A binder that lies along an exposed β-strand has two chemical problems to solve. Its backbone must pair with that strand through hydrogen bonds, and its side chains must suit the mixture of greasy, polar and charged groups on either side. The target here, a bacterial SseB protein N-terminal domain-containing protein, offered such a site to a 93-residue minibinder. All structures and binding effects described here were computed, and none was measured.

Target sequence: MSNEANFDALVKETIANDGKSGDLTALDNLYGQVLALPTWHFIARGEFPDVRPYVASHPNYAEGKPMIRAFTDLDRLQRFVKENKLDDANGSHMVVSIPTESIIDYLEQFTSQGVHGIWFNSDTVSDGFFVPLTQLRTIKNRLLHIGWKQP

Starting binder sequence: MKFKLIFHLIKFYKNVVVNEYVLEDENGEPVILIFISPSEDAEDEEEVERDIKEFKKKYREKFKGYPRVKIDIGVSGEDYDLEDLQELARLLS

Computed backbone of the complex, before any changes:
């Protein structure tokens, strides 16, 4: 049986605790669970060896800044592709999945290209969650330092 | 011999799904694993068979210069974990 985290619930807990008492438990759980995934999924552009994640802006979120669109599972990604008509003229699309152990090194190559951060799970129910691109390593180091464990 | 998974690319087409894995050995040399399988939503078996043959031909040409390439038909490969991929890469080495 899959033990997949419920990212919508984790996001809701983070929102409910935002700005209260400096308690980082909900945020640490959200980021811990996303870093515990075996891979992160991106809509892909290009071809090997020059595969790049899809980047887009949304005027109502993240101050309209360009964000890498990431997904915690493939089903969410495929819904997003369909709903936003991101497949090509033949109905085709591409996904790149990057092992989480390599994700920071992979994404650092895009820091200089004007990408503000990563937007996970841009579903309407939760609106997903954001991570500034330059904060990934700090977040990972914090979780290791505090001994965060997957429940 | 250990291999590092660099990325997993999934290409969804009308009749087929292609799963591409790119790994690197300890010297940074690539191992390419390609799995071509019918799309879940495909309805025309003749079109599927034609497309699979066409994609197999395209991938053989695309990776012609690579010494370690595996192209499998009929196995999706999308659920392989790193241990599975390492075993497949070892068999090519």
């Amino acid at each position: 049986m899959s033990n997949e985290a419920n990212f919508d619930a984790l996001v809701k807990e983070t929102i409910a605790n935002d700005g209260k008492s400096g308690d980082l438990t909900a945020l640490d759980n959200l980021y811990g669970q996303v870093l515990a995934l075996p891979t992160w999924h991106f809509i892909a552009r290009g071809e090997f060896p020059d595969v790049r994640p899809y980047v887009a802006s949304h005027p109502n979120y993240a101050e309209g800044k360009p964000m890498i669109r990431a997904f915690t599972d493939l089903d969410r990604l495929q819904r997003f592709v369909k709903e936003n008509k991101l497949d090509d003229a033949n109905g085709s699309h591409m996904v790149v999945s990057i092992p989480t152990e390599s994700i920071i090194d992979y994404l650092e190559q895009f820091t200089s290209q004007g990408v503000h951060g990563i937007w996970f799970n841009s579903d309407t129910v939760s609106d997903g969650f954001f991570v500034p691109l330059t904060q990934l390593r700090t977040i990972k180091n914090r979780l290791l330092h505090i001994g965060w464990k997957q429940p | 011999m250990k291999f590092k998974l660099i990325f997993h690319l999934i290409k969804f087409y009308k009749n087929v799904v292609v799963n591409e894995y790119v790994l690197e050995d300890e010297n940074g040399e690539p191992v390419i694993l390609i799995f071509i399988s019918p799309s879940e939503d495909a309805e025309d078996e003749e079109e599927v068979e034609r497309d699979i043959k066409e994609f197999k031909k395209k991938y053989r040409e695309k990776f012609k210069g690579y010494p370690r390439v595996k192209i499998d038909i009929g196995v999706s490969g999308e659920d392989y974990d790193l241990e599975d991929l390492q075993e497949l890469a070892r068999l090519l080495s």

In the starting model, the binder's first strand ran beside target residues His93 to Pro99. Binder residues His8, Ile10 and Phe12 made backbone hydrogen bonds to the target's Ser97, Val95 and His93, respectively. A nearby target loop presented the carboxylate of Glu47 and the ring of Phe48.

## Leucine at 10 and glutamate at 12

The first variant put leucine in place of the binder's Ile10 and glutamate in place of Phe12. Besides their backbone bonds, Phe12 had rested against target Gln78, His93 and Val95. The pair was predicted to be strongly affinity-lowering, and the starting design was kept.

The backbone pairing survived and Leu10 added contact with Val95, but Glu12 reached only His93. Trading a ring for a charge beside a nonpolar valine was a plausible cause, although the two mutations were not separated.

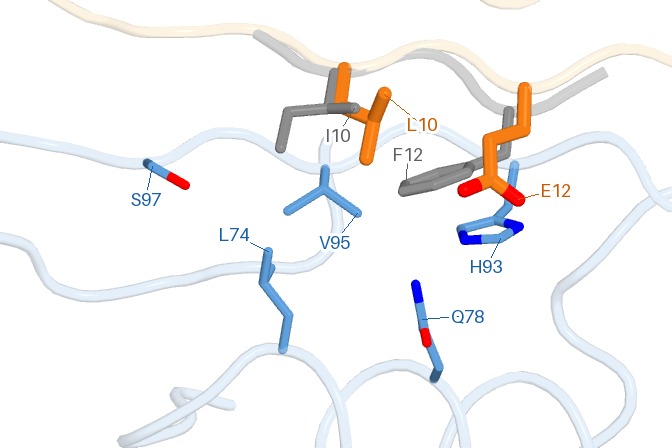
Leucine at 10 and glutamate at 12 near target Gln78, His93 and Val95, with old side chains gray, new ones orange and target residues blue. Throughout, dashed lines are the polar contacts of just the one model drawn; a bond that most other predictions lack is treated as absent in the text.

## Arginine at 11

The binder was next given arginine in place of Lys11, which formed a salt bridge with target Glu47 and lay against Met94. Its modelled affinity fell, so lysine stayed. Arginine made the same interactions, and the contacts therefore did not explain the loss.

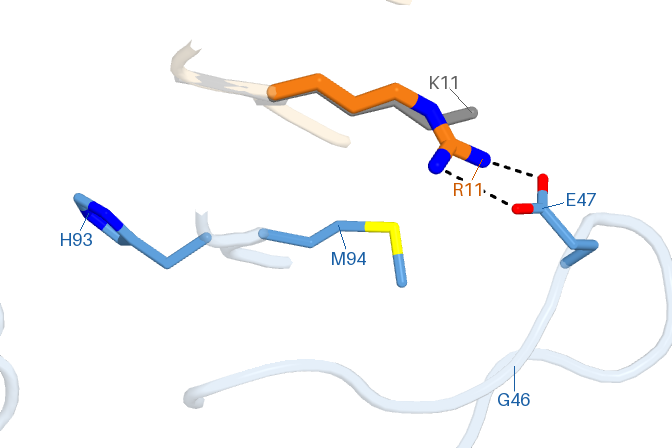
Arginine in place of Lys11, near target Glu47 and Met94.

## Glutamine at 12

Glutamine in place of Phe12 changed only the ring that met target Gln78, His93 and Val95. Compared with the best design so far, this variant was predicted to be far worse and was dropped.

Gln12 held on to His93 alone. Elsewhere, binder Ile32 gained contact with target Phe48, while His8 lost its packing against Ser97. Since a neutral side chain also fared badly at 12, uncovering the surface beneath the ring seemed costly even without a charge.

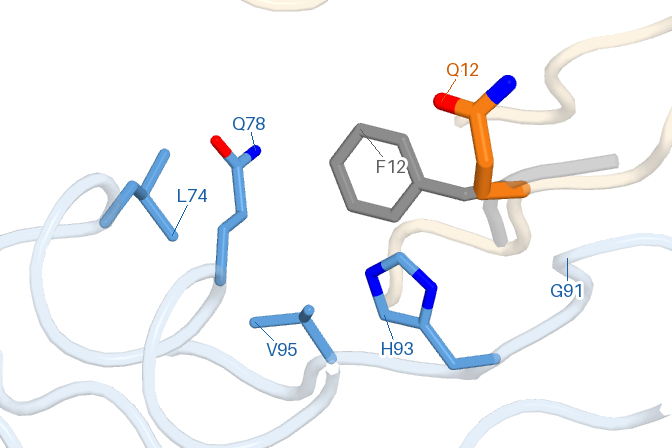
Glutamine in place of Phe12, near target Gln78, His93 and Val95.

## Arginine at 62

In the binder's first helix, Lys62 formed another salt bridge to target Glu47. Arginine in place of Lys62 was computed to preserve affinity and was not adopted. The bridge persisted, suggesting that either cation could serve here.

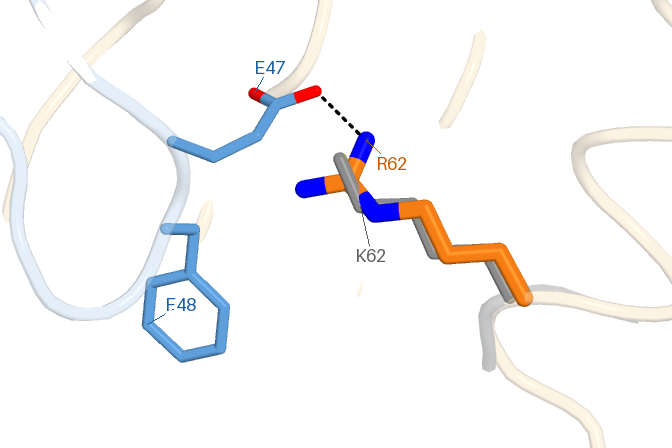
Arginine in place of Lys62, near target Glu47 and Phe48.

## Tyrosine at 12

Tyrosine in place of Phe12 added a hydroxyl to the ring lying against target Gln78, His93 and Val95. Predicted affinity rose, and this variant became the best design so far.

Tyr12 retained all of phenylalanine's contacts and formed a hydrogen bond to Gln78, on a target helix. The likely advantage was that the hydroxyl found a polar partner without sacrificing the ring's packing.

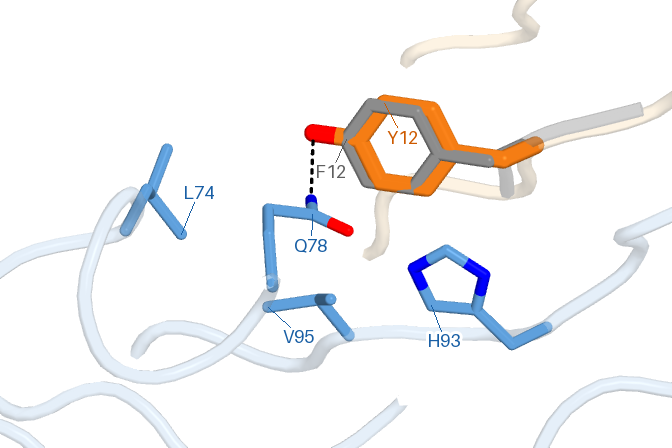
Tyrosine in place of Phe12, near target Gln78, His93 and Val95.

## Isoleucine at 9 and histidine at 32

This variant combined isoleucine in place of Leu9 with histidine in place of Ile32, on the binder's third strand. Leu9 had touched target Val51 and Val96, whereas Ile32 only grazed Phe48. The prediction was better than for the best design so far, and both mutations were carried forward with Tyr12.

Ile9 lay against Met94, and His32 against Phe48. Binder Phe7 gained target Ile98 and Tyr106, and Ile10 gained Val95. The binder's Glu20 no longer sat close to the like-charged Glu47, though Lys62 and Phe63 loosened their hold on that loop. Isoleucine's β-branching suits strands, and histidine offers a ring to a ring, but neither mutation could be credited alone.

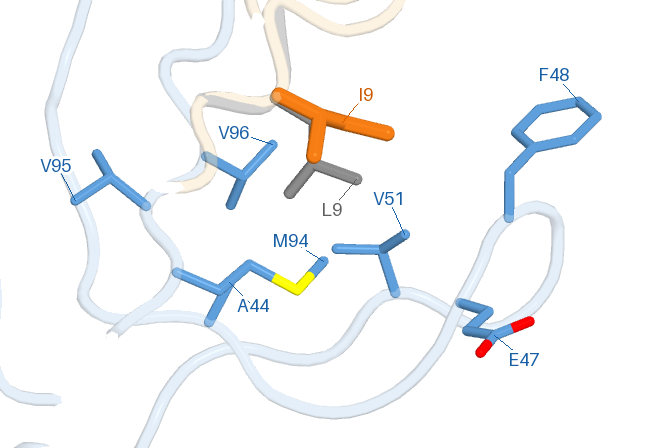
Isoleucine in place of Leu9, near target Val51, Met94 and Val96.

## Arginine at 62 in the new background

Arginine in place of Lys62 was tried again, now that the lysine scarcely reached target Glu47. The mutation was again predicted to leave affinity about the same, and lysine remained.

Arg62 restored the salt bridge, but binder Glu20 also came close to Glu47 once more. Attraction and repulsion may have cancelled, or the bridge may simply have been worth little.

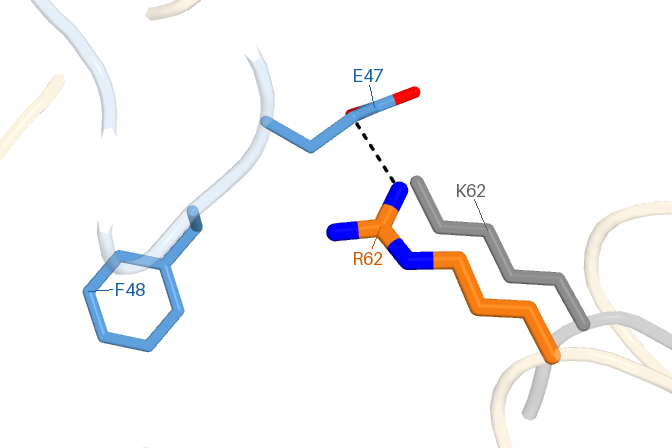
Arginine in place of Lys62, beside target Glu47 and Phe48.

## Tyrosine at 8

The binder's His8 both paired with the backbone of target Ser97 and leaned against that residue. With tyrosine in place of His8, modelled affinity fell sharply, and histidine was retained. Tyr8 kept the same contacts, so they offered no account of so large a loss.

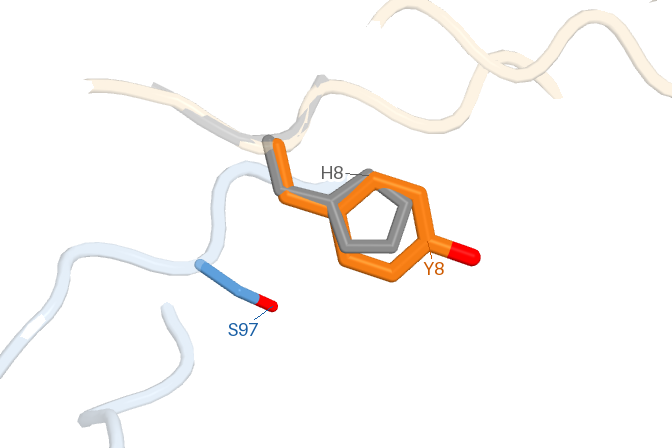
Tyrosine in place of His8, beside target Ser97.

## Tryptophan at 12

Tryptophan in place of Tyr12 enlarged the ring that touched target Gln78, His93 and Val95 and hydrogen-bonded to Gln78. Against the best design so far it was predicted to be worse, and tyrosine stayed.

Trp12 covered the same residues but lacked the hydrogen bond to Gln78. Extra aromatic surface apparently could not replace a well-placed hydroxyl.

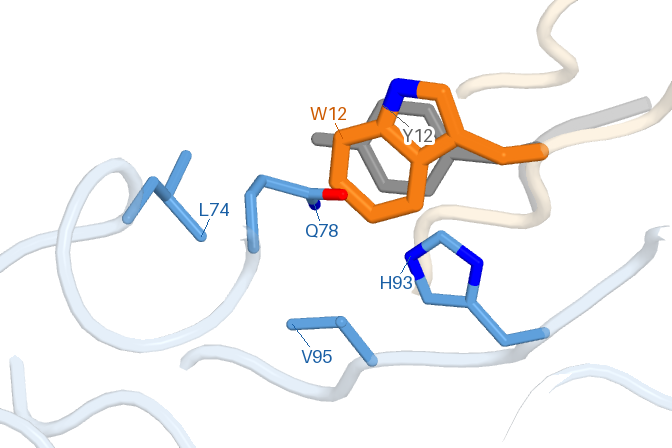
Tryptophan in place of Tyr12, near target Gln78, His93 and Val95.

## Leucine at 9 and phenylalanine at 12

Leucine in place of Ile9 and phenylalanine in place of Tyr12 restored two starting residues. Ile9 had touched target Met94, and Tyr12 had supplied the hydrogen bond to Gln78. The combination was computed to be strongly affinity-lowering and was set aside.

Leu9 returned to Val51 and Val96, while Phe12 kept the ring contacts without that bond. The missing hydroxyl probably explained part of the loss, leaving position 9's share uncertain. His32 was still present and did not compensate.

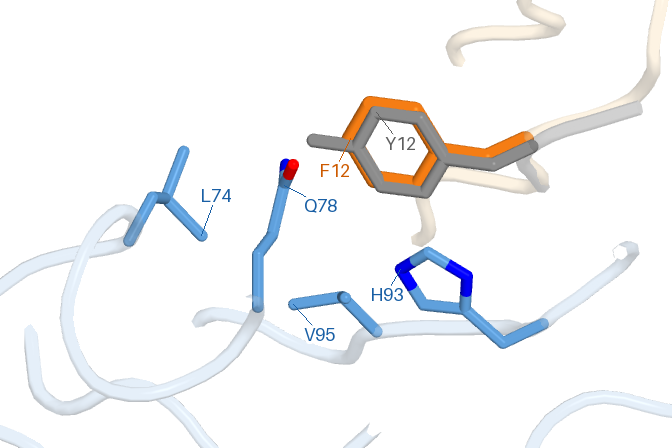
Phenylalanine in place of Tyr12, near target Gln78, His93 and Val95.

## Leucine at 12

Leucine in place of Tyr12 substituted an aliphatic group for the phenol that met target Gln78, His93 and Val95. Expected affinity fell, and the mutation was not kept.

Like glutamate and glutamine before it, leucine touched only His93. Hydrophobicity alone thus seemed insufficient, since only aromatic residues had spanned the surface to Gln78 and Val95.

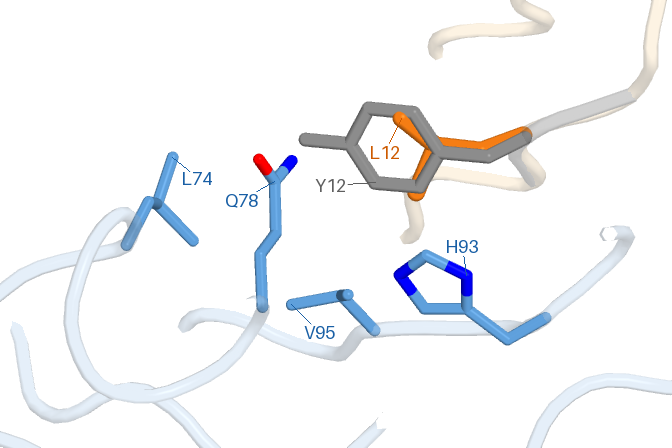
Leucine in place of Tyr12, near target Gln78, His93 and Val95.

## Valine at 10 and isoleucine at 32

Valine in place of Ile10 was paired with isoleucine in place of His32. The outgoing side chains had rested on target Val95 and Phe48, respectively. This variant was predicted to bind less well than the best design so far, which stood unchanged.

The shorter Val10 kept its backbone bond but lost the side-chain contact. Ile32 still touched Phe48, which gained binder Phe63 and lost Pro30. Binder Ile9 picked up Val96, and Glu20 again approached Glu47. Poorer coverage of Val95 or renewed repulsion could have mattered, but the causes were entangled.

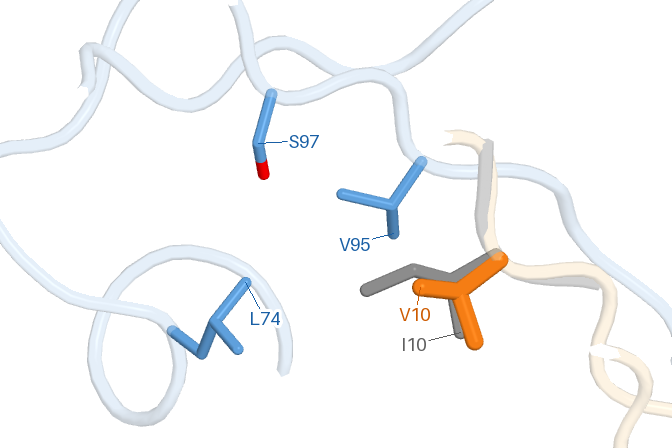
Valine in place of Ile10, near target Leu74, Val95 and Ser97.

## Isoleucine at 33

Leu33, on the binder's third strand, had no lasting contact with the target. Isoleucine in place of Leu33 was predicted to preserve affinity and was not carried forward. It too stayed off the interface, consistent with a conservative change having little effect.

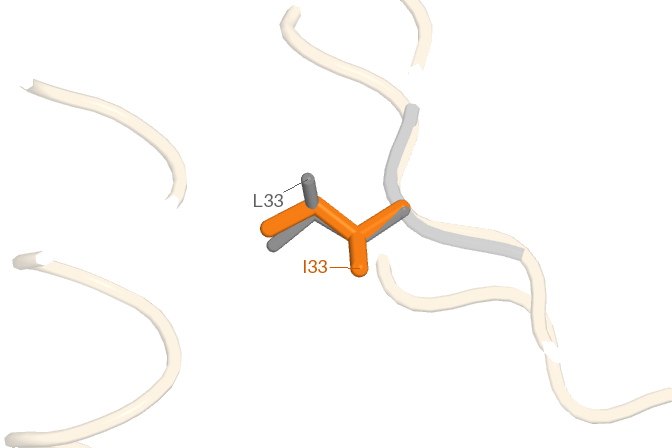
Isoleucine in place of Leu33, with no target residue near enough to be drawn.

## Arginine at 4

Near the start of the binder's first strand, Lys4 only brushed target Ser102. With arginine in place of Lys4, computed affinity held steady, and lysine was left in place. Arginine made equally marginal contact, so the exchange probably offered the target nothing new.

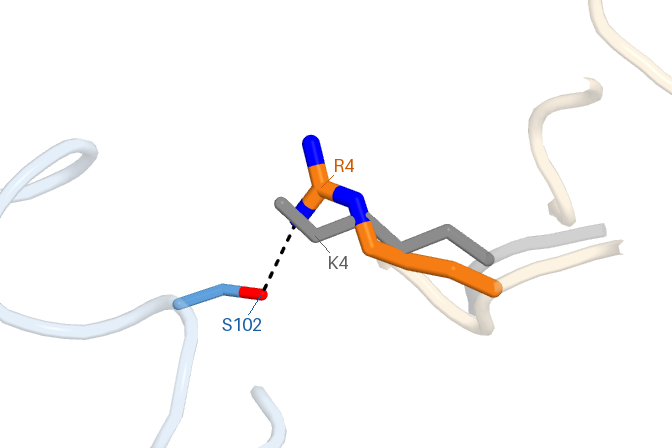
Arginine in place of Lys4, near target Ser102.

## Threonine at 7

Threonine in place of Phe7 removed a ring nestled among target Phe48, Val96, Ile98 and Tyr106. The variant was predicted to be about equivalent to the best design so far and was not adopted.

Thr7 touched only Ile98. Binder Ile9 gained Val51, Pro30 lost Phe48, and Glu20 drew near Glu47. That so much packing could go at little cost hinted that phenylalanine fitted imperfectly, or that threonine's preference for strands made up the difference.

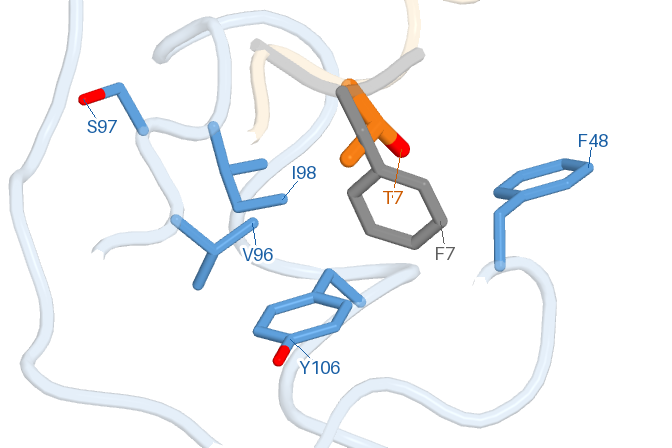
Threonine in place of Phe7, near target Phe48, Val96, Ile98 and Tyr106.

## Arginine at 9

Arginine in place of Ile9 introduced a charge where the binder touched target Met94. The mutation was predicted to lower affinity greatly and was discarded.

The complex could not be modelled reliably, so no new contacts could be assigned. Leucine and isoleucine at this position had faced nonpolar residues, among which a guanidinium group would probably be costly to bury.

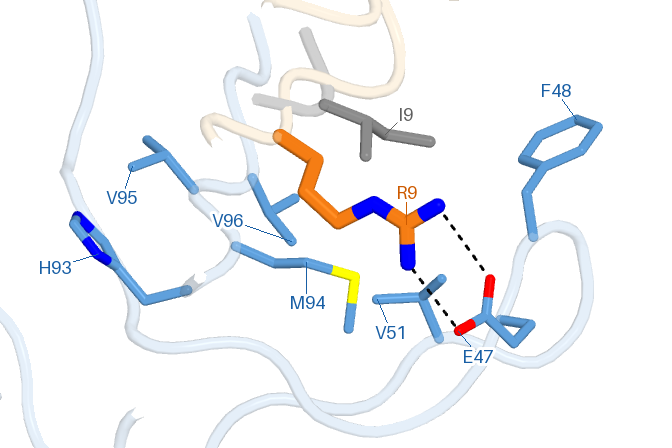
Arginine in place of Ile9, near target Val51, Met94 and Val96.

## Methionine at 7

Methionine in place of Phe7 put a flexible chain where the ring had met target Phe48, Val96, Ile98 and Tyr106. Modelled affinity rose, and the variant became the best design so far.

Met7 kept all those partners and also reached Val51, as did binder Ile9. Methionine probably followed this uneven hydrophobic surface more closely than a rigid ring, while covering what threonine had left open.

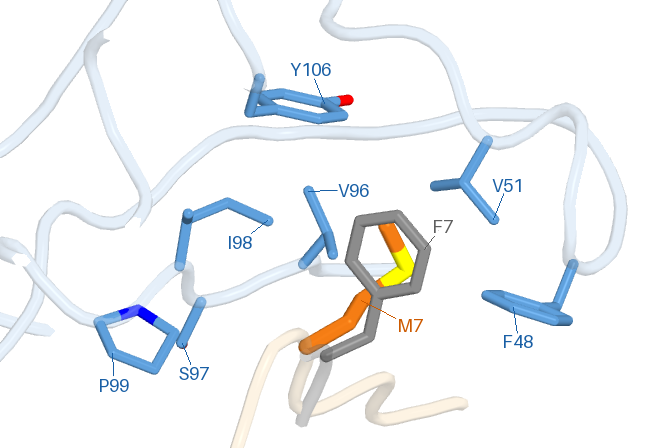
Methionine in place of Phe7, near target Phe48, Val51, Val96, Ile98 and Tyr106.

## What the predictions favor

The best design overall carried Met7, Ile9, Tyr12 and His32. Its interface was modelled with confidence, and it was predicted to bind far better than the starting design.

Final binder sequence: MKFKLIMHIIKYYKNVVVNEYVLEDENGEPVHLIFISPSEDAEDEEEVERDIKEFKKKYREKFKGYPRVKIDIGVSGEDYDLEDLQELARLLS

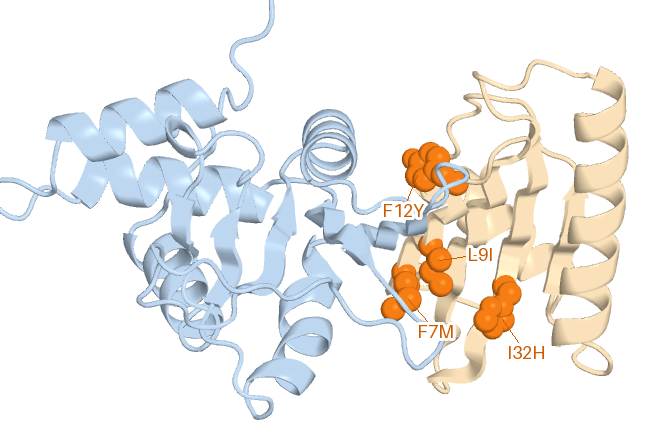
The final complex, with the target pale blue, the binder pale orange and the side chains that differ from the start as orange spheres.

For this target, the predictions favor a binder strand whose positions 8, 10 and 12 pair with the backbone of target Ser97, Val95 and His93. On one face, they favor flexible, nonpolar methionine at 7 and an aliphatic residue at 9, covering the target patch from Phe48 and Val51 to Met94, Val96, Ile98 and Tyr106. Isoleucine at 9 and histidine at 32, the latter against target Phe48, were favored as a pair. On the other face, they favor tyrosine at 12, whose ring spans His93 and Val95 while its hydroxyl meets Gln78. They also support keeping His8, Ile10 and Lys11, the last bridging to target Glu47.

The same predictions argue against a charge at 9, a non-aromatic residue or tryptophan at 12, tyrosine at 8 and arginine at 11. Conservative exchanges at binder positions 4, 33 and 62 made little predicted difference, so the side chains most in need of careful matching were those in the middle of the paired strand.